The target is a GNAT family acetyltransferase from Gammaproteobacteria, possibly a single domain of the full protein.

Target sequence: MSQIPSVTIKPINWKETLPLRHKVLWPDKPVGFCLVDGDESAWHLGAYLDETMVGVASVFALGEQARLRKFAVDPEHQNKGIGSQMLTFIINALRQQGTVSTFWCDARESASAVYQRVGMKKYGERFFKGDIPYFKMSMSIK

Starting binder, a 113-residue nanobody: QVQLQESGGGLVQAGGSLRLSCAASGNIRSFLMVGWYRQAPGKEREFVAAILSNDNTFYADSVKGRFTISRDNAKNTVYLQMNSLKPEDTAVYYCASKPRSYWGQGTQVTVSS

Predicted complex (target, then binder):
Amino acid sequence: MSQIPSVTIKPINWKETLPLRHKVLWPDKPVGFCLVDGDESAWHLGAYLDETMVGVASVFALGEQARLRKFAVDPEHQNKGIGSQMLTFIINALRQQGTVSTFWCDARESASAVYQRVGMKKYGERFFKGDIPYFKMSMSIK
Amino acid sequence: QVQLQESGGGLVQAGGSLRLSCAASGNIRSFLMVGWYRQAPGKEREFVAAILSNDNTFYADSVKGRFTISRDNAKNTVYLQMNSLKPEDTAVYYCASKPRSYWGQGTQVTVSS
């Protein structure tokens, strides 16, 4: 039986994103592969069930665009609405601030549904990072 | 253009207190998050504390229970009250907004043993 758990979304230090970035996105690569240029200045969020971090997301805002990087939910907690809660939190924050017009990411094809559910749409052609298929996805914040 | 300016840094003995201020040139509540970060010489910048537009506050584990973040909307200012200071709290302290980052210039805090 599936219920939406109550998660707490908190700002976190960039280094705290690395365990889930590694575990979920690139388990076969060194942890250094999970670094993103500009991590020290970006907006990093952790989603917690009690004291356990179950999701991470990082937002890089430049000009009128905000890019989501390294969005990951622990496999043991996937399909429980955690990803949607994190994306909704981010989208609402971007709308409240009002400084960007576009929110976008490189989305794994296997995760397209969570992005589509919050209003993002695919654009461009399928591409690959290693053996993993991706699409670019975006939405208007206005 | 948004400008953030920190003040209140200085030299203090271990166990002492300082109150840092972050004054904004715009409506500080229009930012989802205003946070304090610090950078010691030769180290990477790290998160210290944040206050959200809904007044929720968050702290790094290393400062929890010793530091308190607050906001005065009438003065358009965020404060960091730092108590029980330790030499390892020595750093340049920066305030910053999120999601779009506007950074202050920093204020030096030096805690002597």
């Amino acid at each position: 039986m599936s219920q939406i758990p109550s998660v707490t979304i908190k700002p976190i230090n960039w280094k705290e994103t690395l365990p889930l970035r590694h575990k979920v996105l690139w388990p076969d690569k060194p942890v250094g592969f999970c670094l993103v240029d500009g991590d020290e200045s970006a907006w990093h969020l952790g989603a917690y069930l009690d004291e356990t971090m179950v999701g991470v997301a990082s937002v890089f805002a430049l000009g009128e665009q905000a890019r989501l990087r390294k969005f990951a939910v622990d496999p043991e907690h996937q399909n429980k609405g955690i990803g949607s809660q994190m994306l909704t939190f981010i989208i609402n924050a971007l709308r409240q601030q009002g400084t960007v017009s576009t929110f976008w990411c490189d989305a794994r094809e296997s995760a397209s549904a969570v992005y589509q559910r919050v209003g993002m749409k695919k654009y461009g052609e399928r591409f690959f990072k290693g053996d993993i298929p991706y699409f670019k996805m975006s939405m208007s914040i206005k | 253009q948004v400008q953030l300016q920190e003040s209140g840094g200085g030299l203090v003995q271990a166990g002492g207190s300082l109150r840092l201020s972050c004054a904004a040139s715009g409506n500080i509540r229009s930012f989802l998050m205003v946070g304090w970060y610090r950078q010691a010489p030769g180290k990477e910048r790290e998160f210290v504390a944040a206050i959200l537009s809904n007044d929720n506050t968050f702290y790094a584990d290393s400062v929890k229970g010793r530091f308190t973040i607050s906001r005065d909307n009438a003065k358009n200012t965020v404060y960091l009250q730092m108590n029980s200071l330790k030499p390892e709290d020595t750093a340049v302290y920066y305030c910053a907004s999120k999601p779009r980052s506007y950074w202050g210039q920093g204020t030096q805090v030096t805690v002597s043993s």

The site on the target spans strand residues including K10, P11, W43, V59 and A61, a loop from E40 to A42, and a helical face carrying F89, A93, L94, Q96 and Q97. Numbering is sequential along each chain, not by an antibody scheme. None of these binders was made or tested, so all structures and outcomes are computed.

Does predicted binding rise after the replacement K98V in the binder's CDR3?

Prediction: No, it falls. Neither the starting design nor this mutant can be placed reliably on the target, so contacts cannot explain the drop. The starting design remains the current lead.

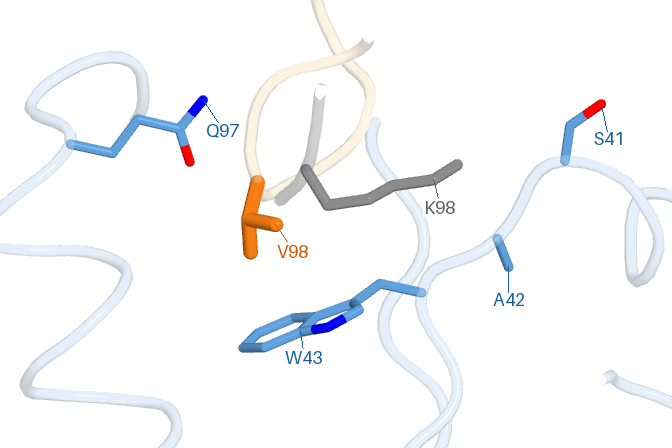
K98V near target W43 and Q97, with the old side chain gray, the new one orange and target residues blue. Dashes in these pictures mark polar contacts in a single prediction; the text goes by what most predictions agree on, which may be fewer bonds.

Does M33Q, in CDR1, weaken or strengthen the modelled association?

Prediction: It strengthens it greatly, and the mutant becomes the current lead. The binder now adopts a well-defined pose, with Q33 lying against target P11 and W43 and hydrogen-bonding to W43. Glutamine's amide offers a polar contact that methionine lacks, which may help fix the orientation.

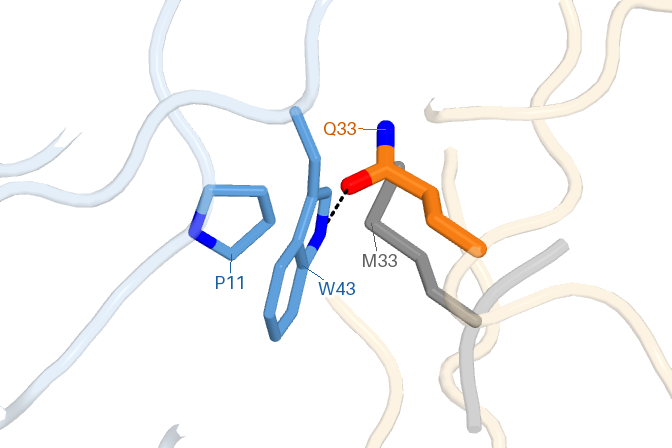
M33Q beside target P11 and W43.

Do S30R in CDR1 and L52I in CDR2 together reduce predicted binding?

Prediction: No, they increase it, and both are kept. Binder position 30 retains its backbone hydrogen bond to target Q97, and arginine also reaches T99. Position 52 trades contact with target F89 for W43. Neither replacement can be credited alone.

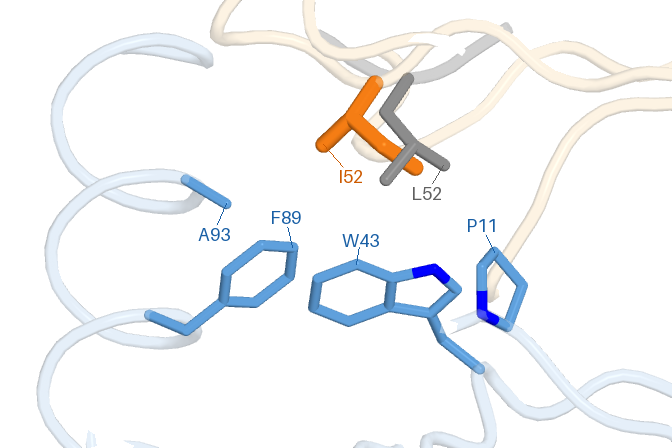
L52I among target P11, W43, F89 and A93.

What is the net effect on binding when the current lead takes F58I in CDR2?

Prediction: A large computed loss. Phenylalanine rests against target K10 and P11, whereas isoleucine meets P11 and I12. Binder Q33 loses P11, and S53 loses A93 and Q96, despite new contacts from I52 and N54. The flat ring may help seat the whole binder.

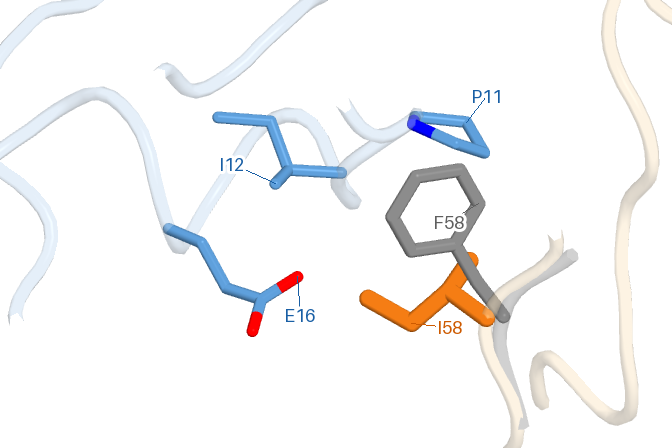
F58I near target P11, I12 and E16, with the old binder laid onto the new pose.

Would R100P, in CDR3, likely compromise the binder's hold?

Prediction: Unlikely; the hold is expected to tighten, and proline is carried forward. Arginine only grazes target S41 and A61 to G63, and proline only grazes S41. Binder S101 takes over from K98 in bonding to the target's E40 backbone, while R29 gains a hydrogen bond to the Q96 backbone. Proline may act by shaping the loop.

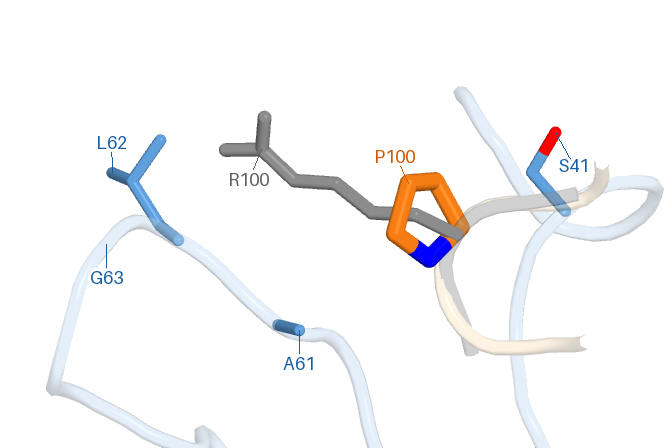
R100P near target S41, A61, L62 and G63.

Is S101D, in CDR3, likely to hurt the interaction?

Prediction: Yes, the modelled interaction suffers badly. Aspartate still touches target S41 but loses serine's hydrogen bond to the E40 backbone, which passes back to binder K98. A carboxylate cannot donate a hydrogen bond as a hydroxyl does, and acidic E40 may also repel it.

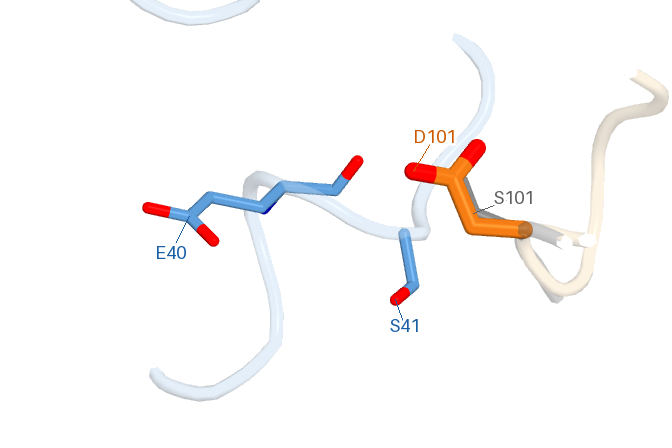
S101D beside target E40 and S41.

Does predicted binding rise after L32N in CDR1?

Prediction: No, it falls sharply. Leucine sits between target W43 and the helix residues A93, L94 and Q97. Asparagine keeps W43 and A93 and adds F89, but gives up L94 and Q97, while binder R29 and N54 lose their contacts with Q96. A polar amide probably suits this largely hydrophobic spot poorly.

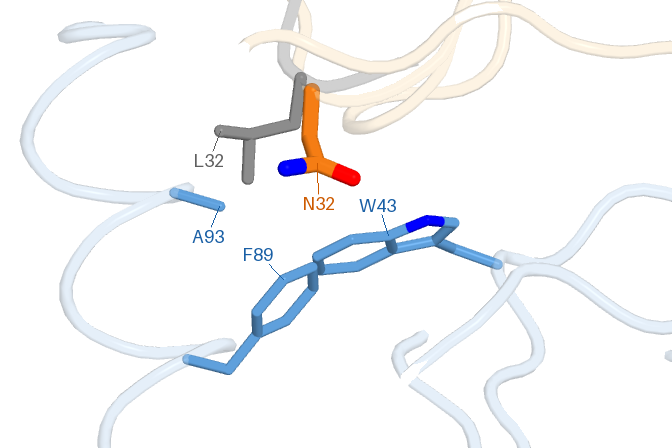
L32N near target W43, F89 and A93, with the old binder laid onto the new pose.

Does the double mutant Q33M and I52M weaken or strengthen the modelled association?

Prediction: It weakens it greatly. In the current lead both positions touch target W43, and Q33 hydrogen-bonds to it. With two methionines, no reliable pose remains. This fits the earlier benefit of glutamine, although I52M may share the blame.

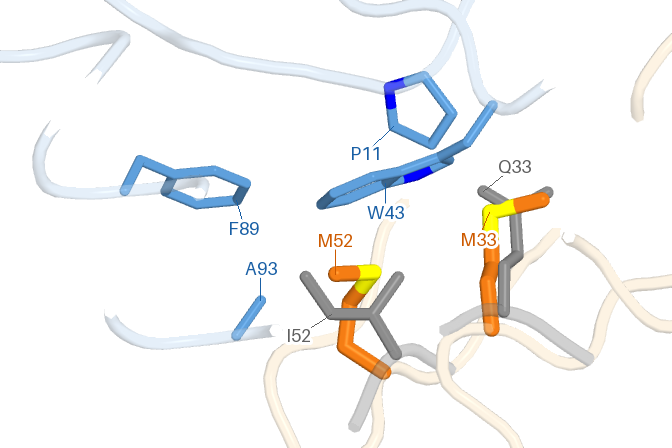
Q33M and I52M near target P11, W43, F89 and A93.

Do L32S and S101N together reduce predicted binding?

Prediction: Yes, by a wide margin. Of leucine's partners, S32 keeps only target W43, and N101 bonds to the target backbone at S41 instead of E40. The binder shifts, gaining a salt bridge from its E44 to target K15 but losing Q33's packing against W43. The two replacements' effects cannot be separated.

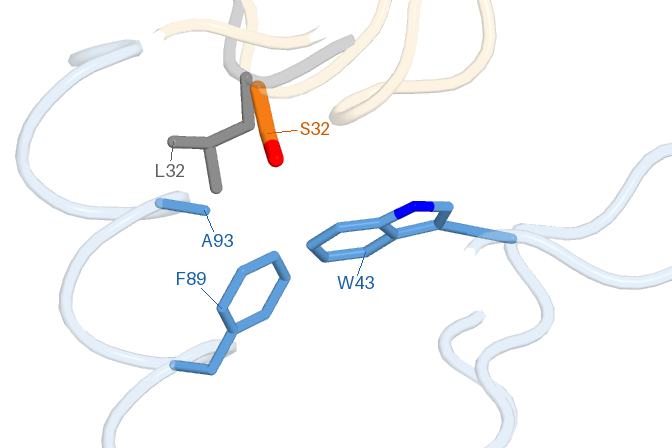
L32S near target W43, F89 and A93, with the old binder laid onto the new pose.

What is the net effect on binding of giving the current lead I52Y?

Prediction: A large computed loss. Isoleucine fits against target W43, while the tyrosine mutant has no dependable placement. The ring may be too bulky, but there are no contacts to confirm that.

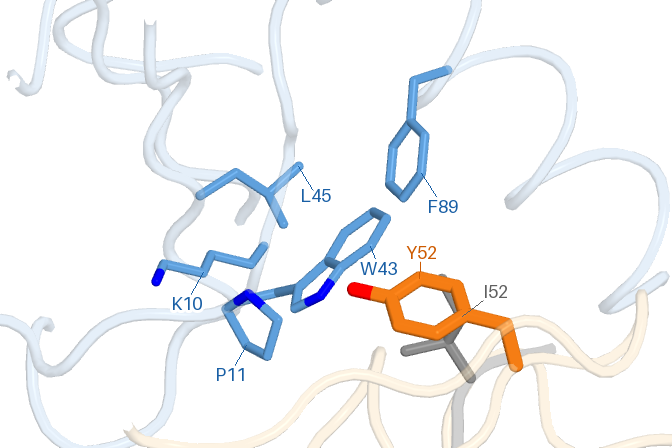
I52Y near target P11, W43, L45 and F89.

Would S53V, in CDR2, likely compromise the binder's hold?

Prediction: Unlikely; the modelled hold stays about the same, and serine is retained. Valine loses the hydrogen bond to the target's A93 backbone and the contact with Q97, but lies against A93 and Q96. Binder N54 gains a hydrogen bond to Q96 as R29 loses one. These exchanges appear to cancel.

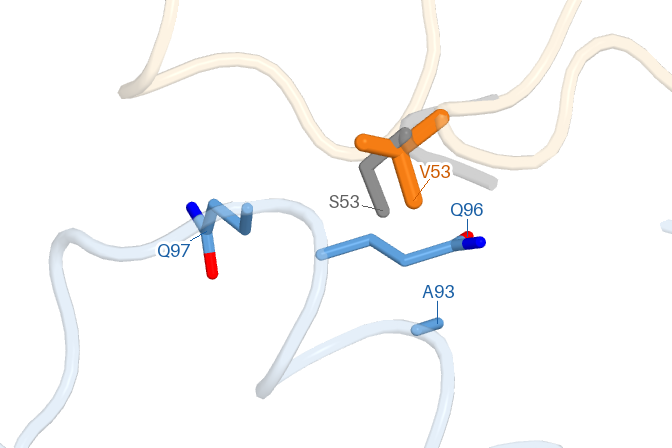
S53V beside target A93, Q96 and Q97.

Is K98A likely to hurt the interaction?

Prediction: No, it is expected to help, and this mutant becomes the current lead. Alanine touches target W43 as lysine does, and the backbone of binder S101 gains a hydrogen bond to target S41. A very small side chain may let CDR3 settle better. Valine brings no such gain, though in a different background.

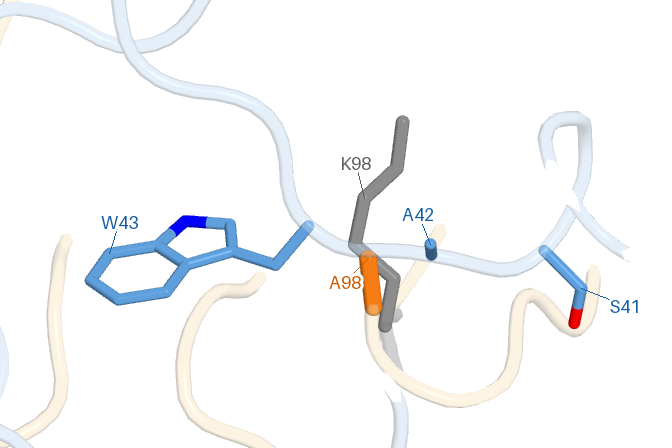
K98A beside target S41, A42 and W43.

Does predicted binding rise after P99V in CDR3?

Prediction: No, it falls steeply. Proline nestles against target A42, W43 and A61. Valine loses A42, though its backbone bonds to Q97. Binder S101 loses hydrogen bonds to target E40 and S41, and R29 its bond to Q96, suggesting that proline keeps the loop aligned.

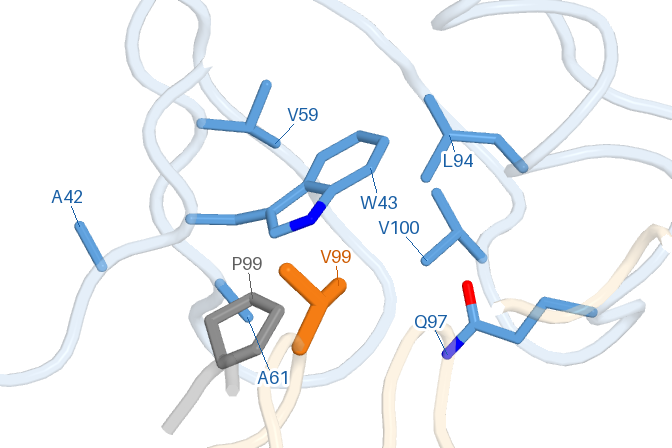
P99V among target A42, W43, A61 and Q97.

Does combining L32S with S101H weaken or strengthen the modelled association?

Prediction: It weakens it greatly. Leucine's contacts, which now include target V59, shrink to a light brush with W43 and A93. Histidine bonds to the target's A42 backbone but gives up serine's bonds to E40 and S41. Either loss, or both, could be responsible.

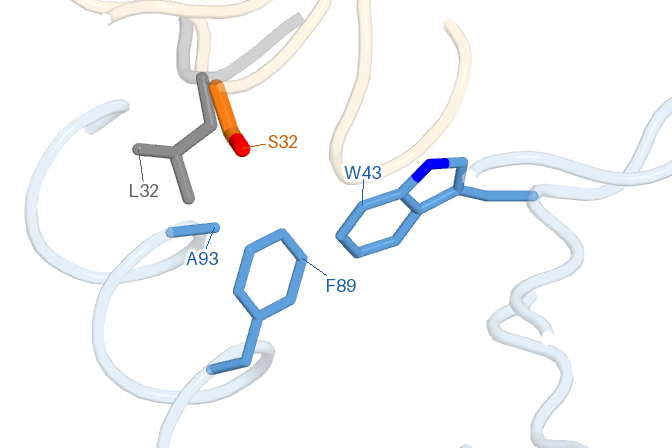
L32S near target W43, F89 and A93, with the old binder laid onto the new pose.

Does P100L reduce predicted binding?

Prediction: Yes, severely. Proline only skims target S41 and A61, whereas leucine presses on A61 and forms a backbone-to-backbone hydrogen bond with S41. However, binder S101 loses a backbone bond to S41, so the added contact may come at the cost of loop geometry.

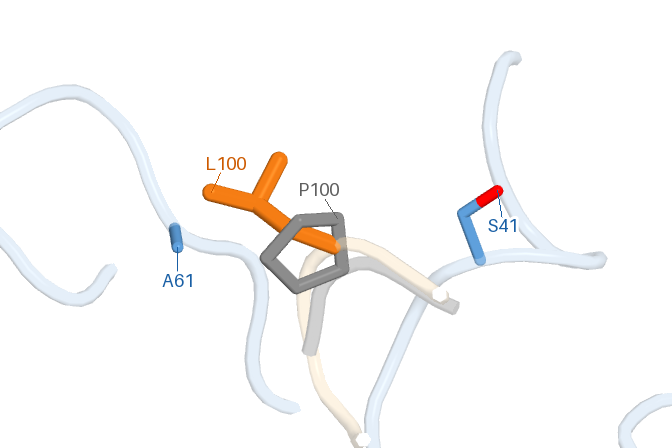
P100L between target S41 and A61.

What is the net effect on binding of P100G?

Prediction: A large computed loss. Glycine also bonds to the target's S41 backbone, and binder S101 again loses a bond to S41. Similar results from a large side chain and from none suggest that proline's backbone constraint matters more than its size.

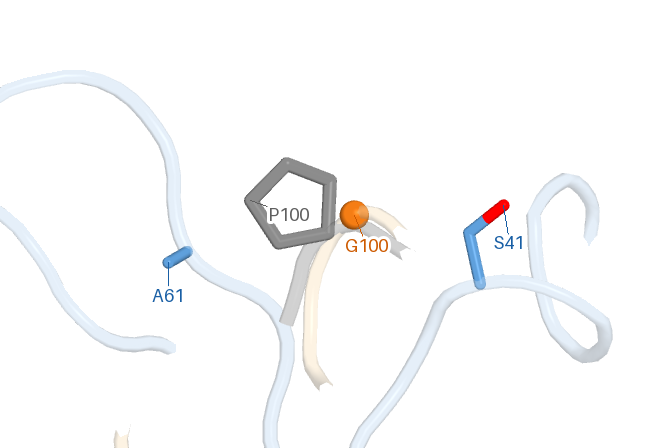
P100G near target S41 and A61.

Would P100D likely compromise the binder's hold?

Prediction: Yes, the hold is expected to loosen, though less than with leucine or glycine. Aspartate makes the same backbone bond with target S41, while binder S101 loses bonds to E40 and S41, and R29 its bond to Q96. The contacts do not explain the milder penalty.

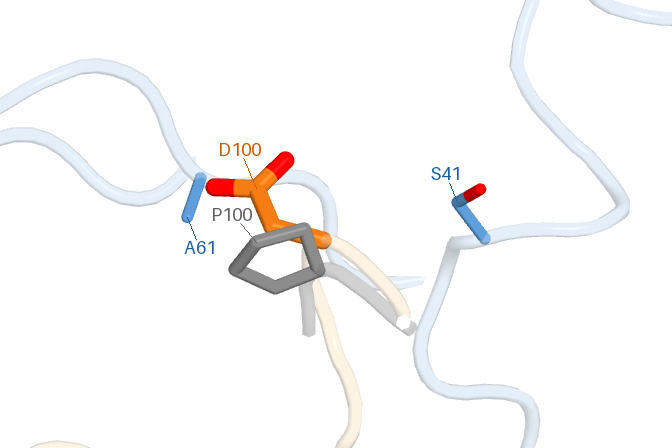
P100D near target S41 and A61.

The best design overall carries S30R, M33Q, L52I, K98A and R100P, and is predicted to bind far better than the start, with a well-defined interface.

Final sequence: QVQLQESGGGLVQAGGSLRLSCAASGNIRRFLQVGWYRQAPGKEREFVAAIISNDNTFYADSVKGRFTISRDNAKNTVYLQMNSLKPEDTAVYYCASAPPSYWGQGTQVTVSS

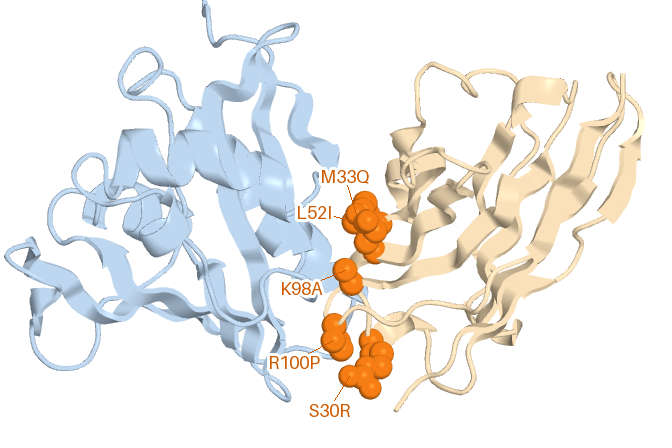
The final complex, with the target pale blue, the binder pale orange and side chains that differ from the start as orange spheres.

The predictions favor a binder that surrounds target W43. That calls for a hydrogen-bonding glutamine at binder position 33, a hydrophobic leucine at 32 that also reaches the helix, a compact aliphatic residue such as isoleucine at 52, and a small alanine at 98. An aromatic F58 covers target K10 and P11. In CDR3, prolines at 99 and 100 appear to position the small, neutral S101 for hydrogen bonds with target E40 and S41. Binder R29, R30, S53 and N54 line the target helix, where position 53 also tolerates valine.

The predictions disfavor small polar residues at 32, methionine at 33, tyrosine at 52, isoleucine at 58, a negative charge at 101 and the loss of either proline, even when the replacement makes new contacts of its own.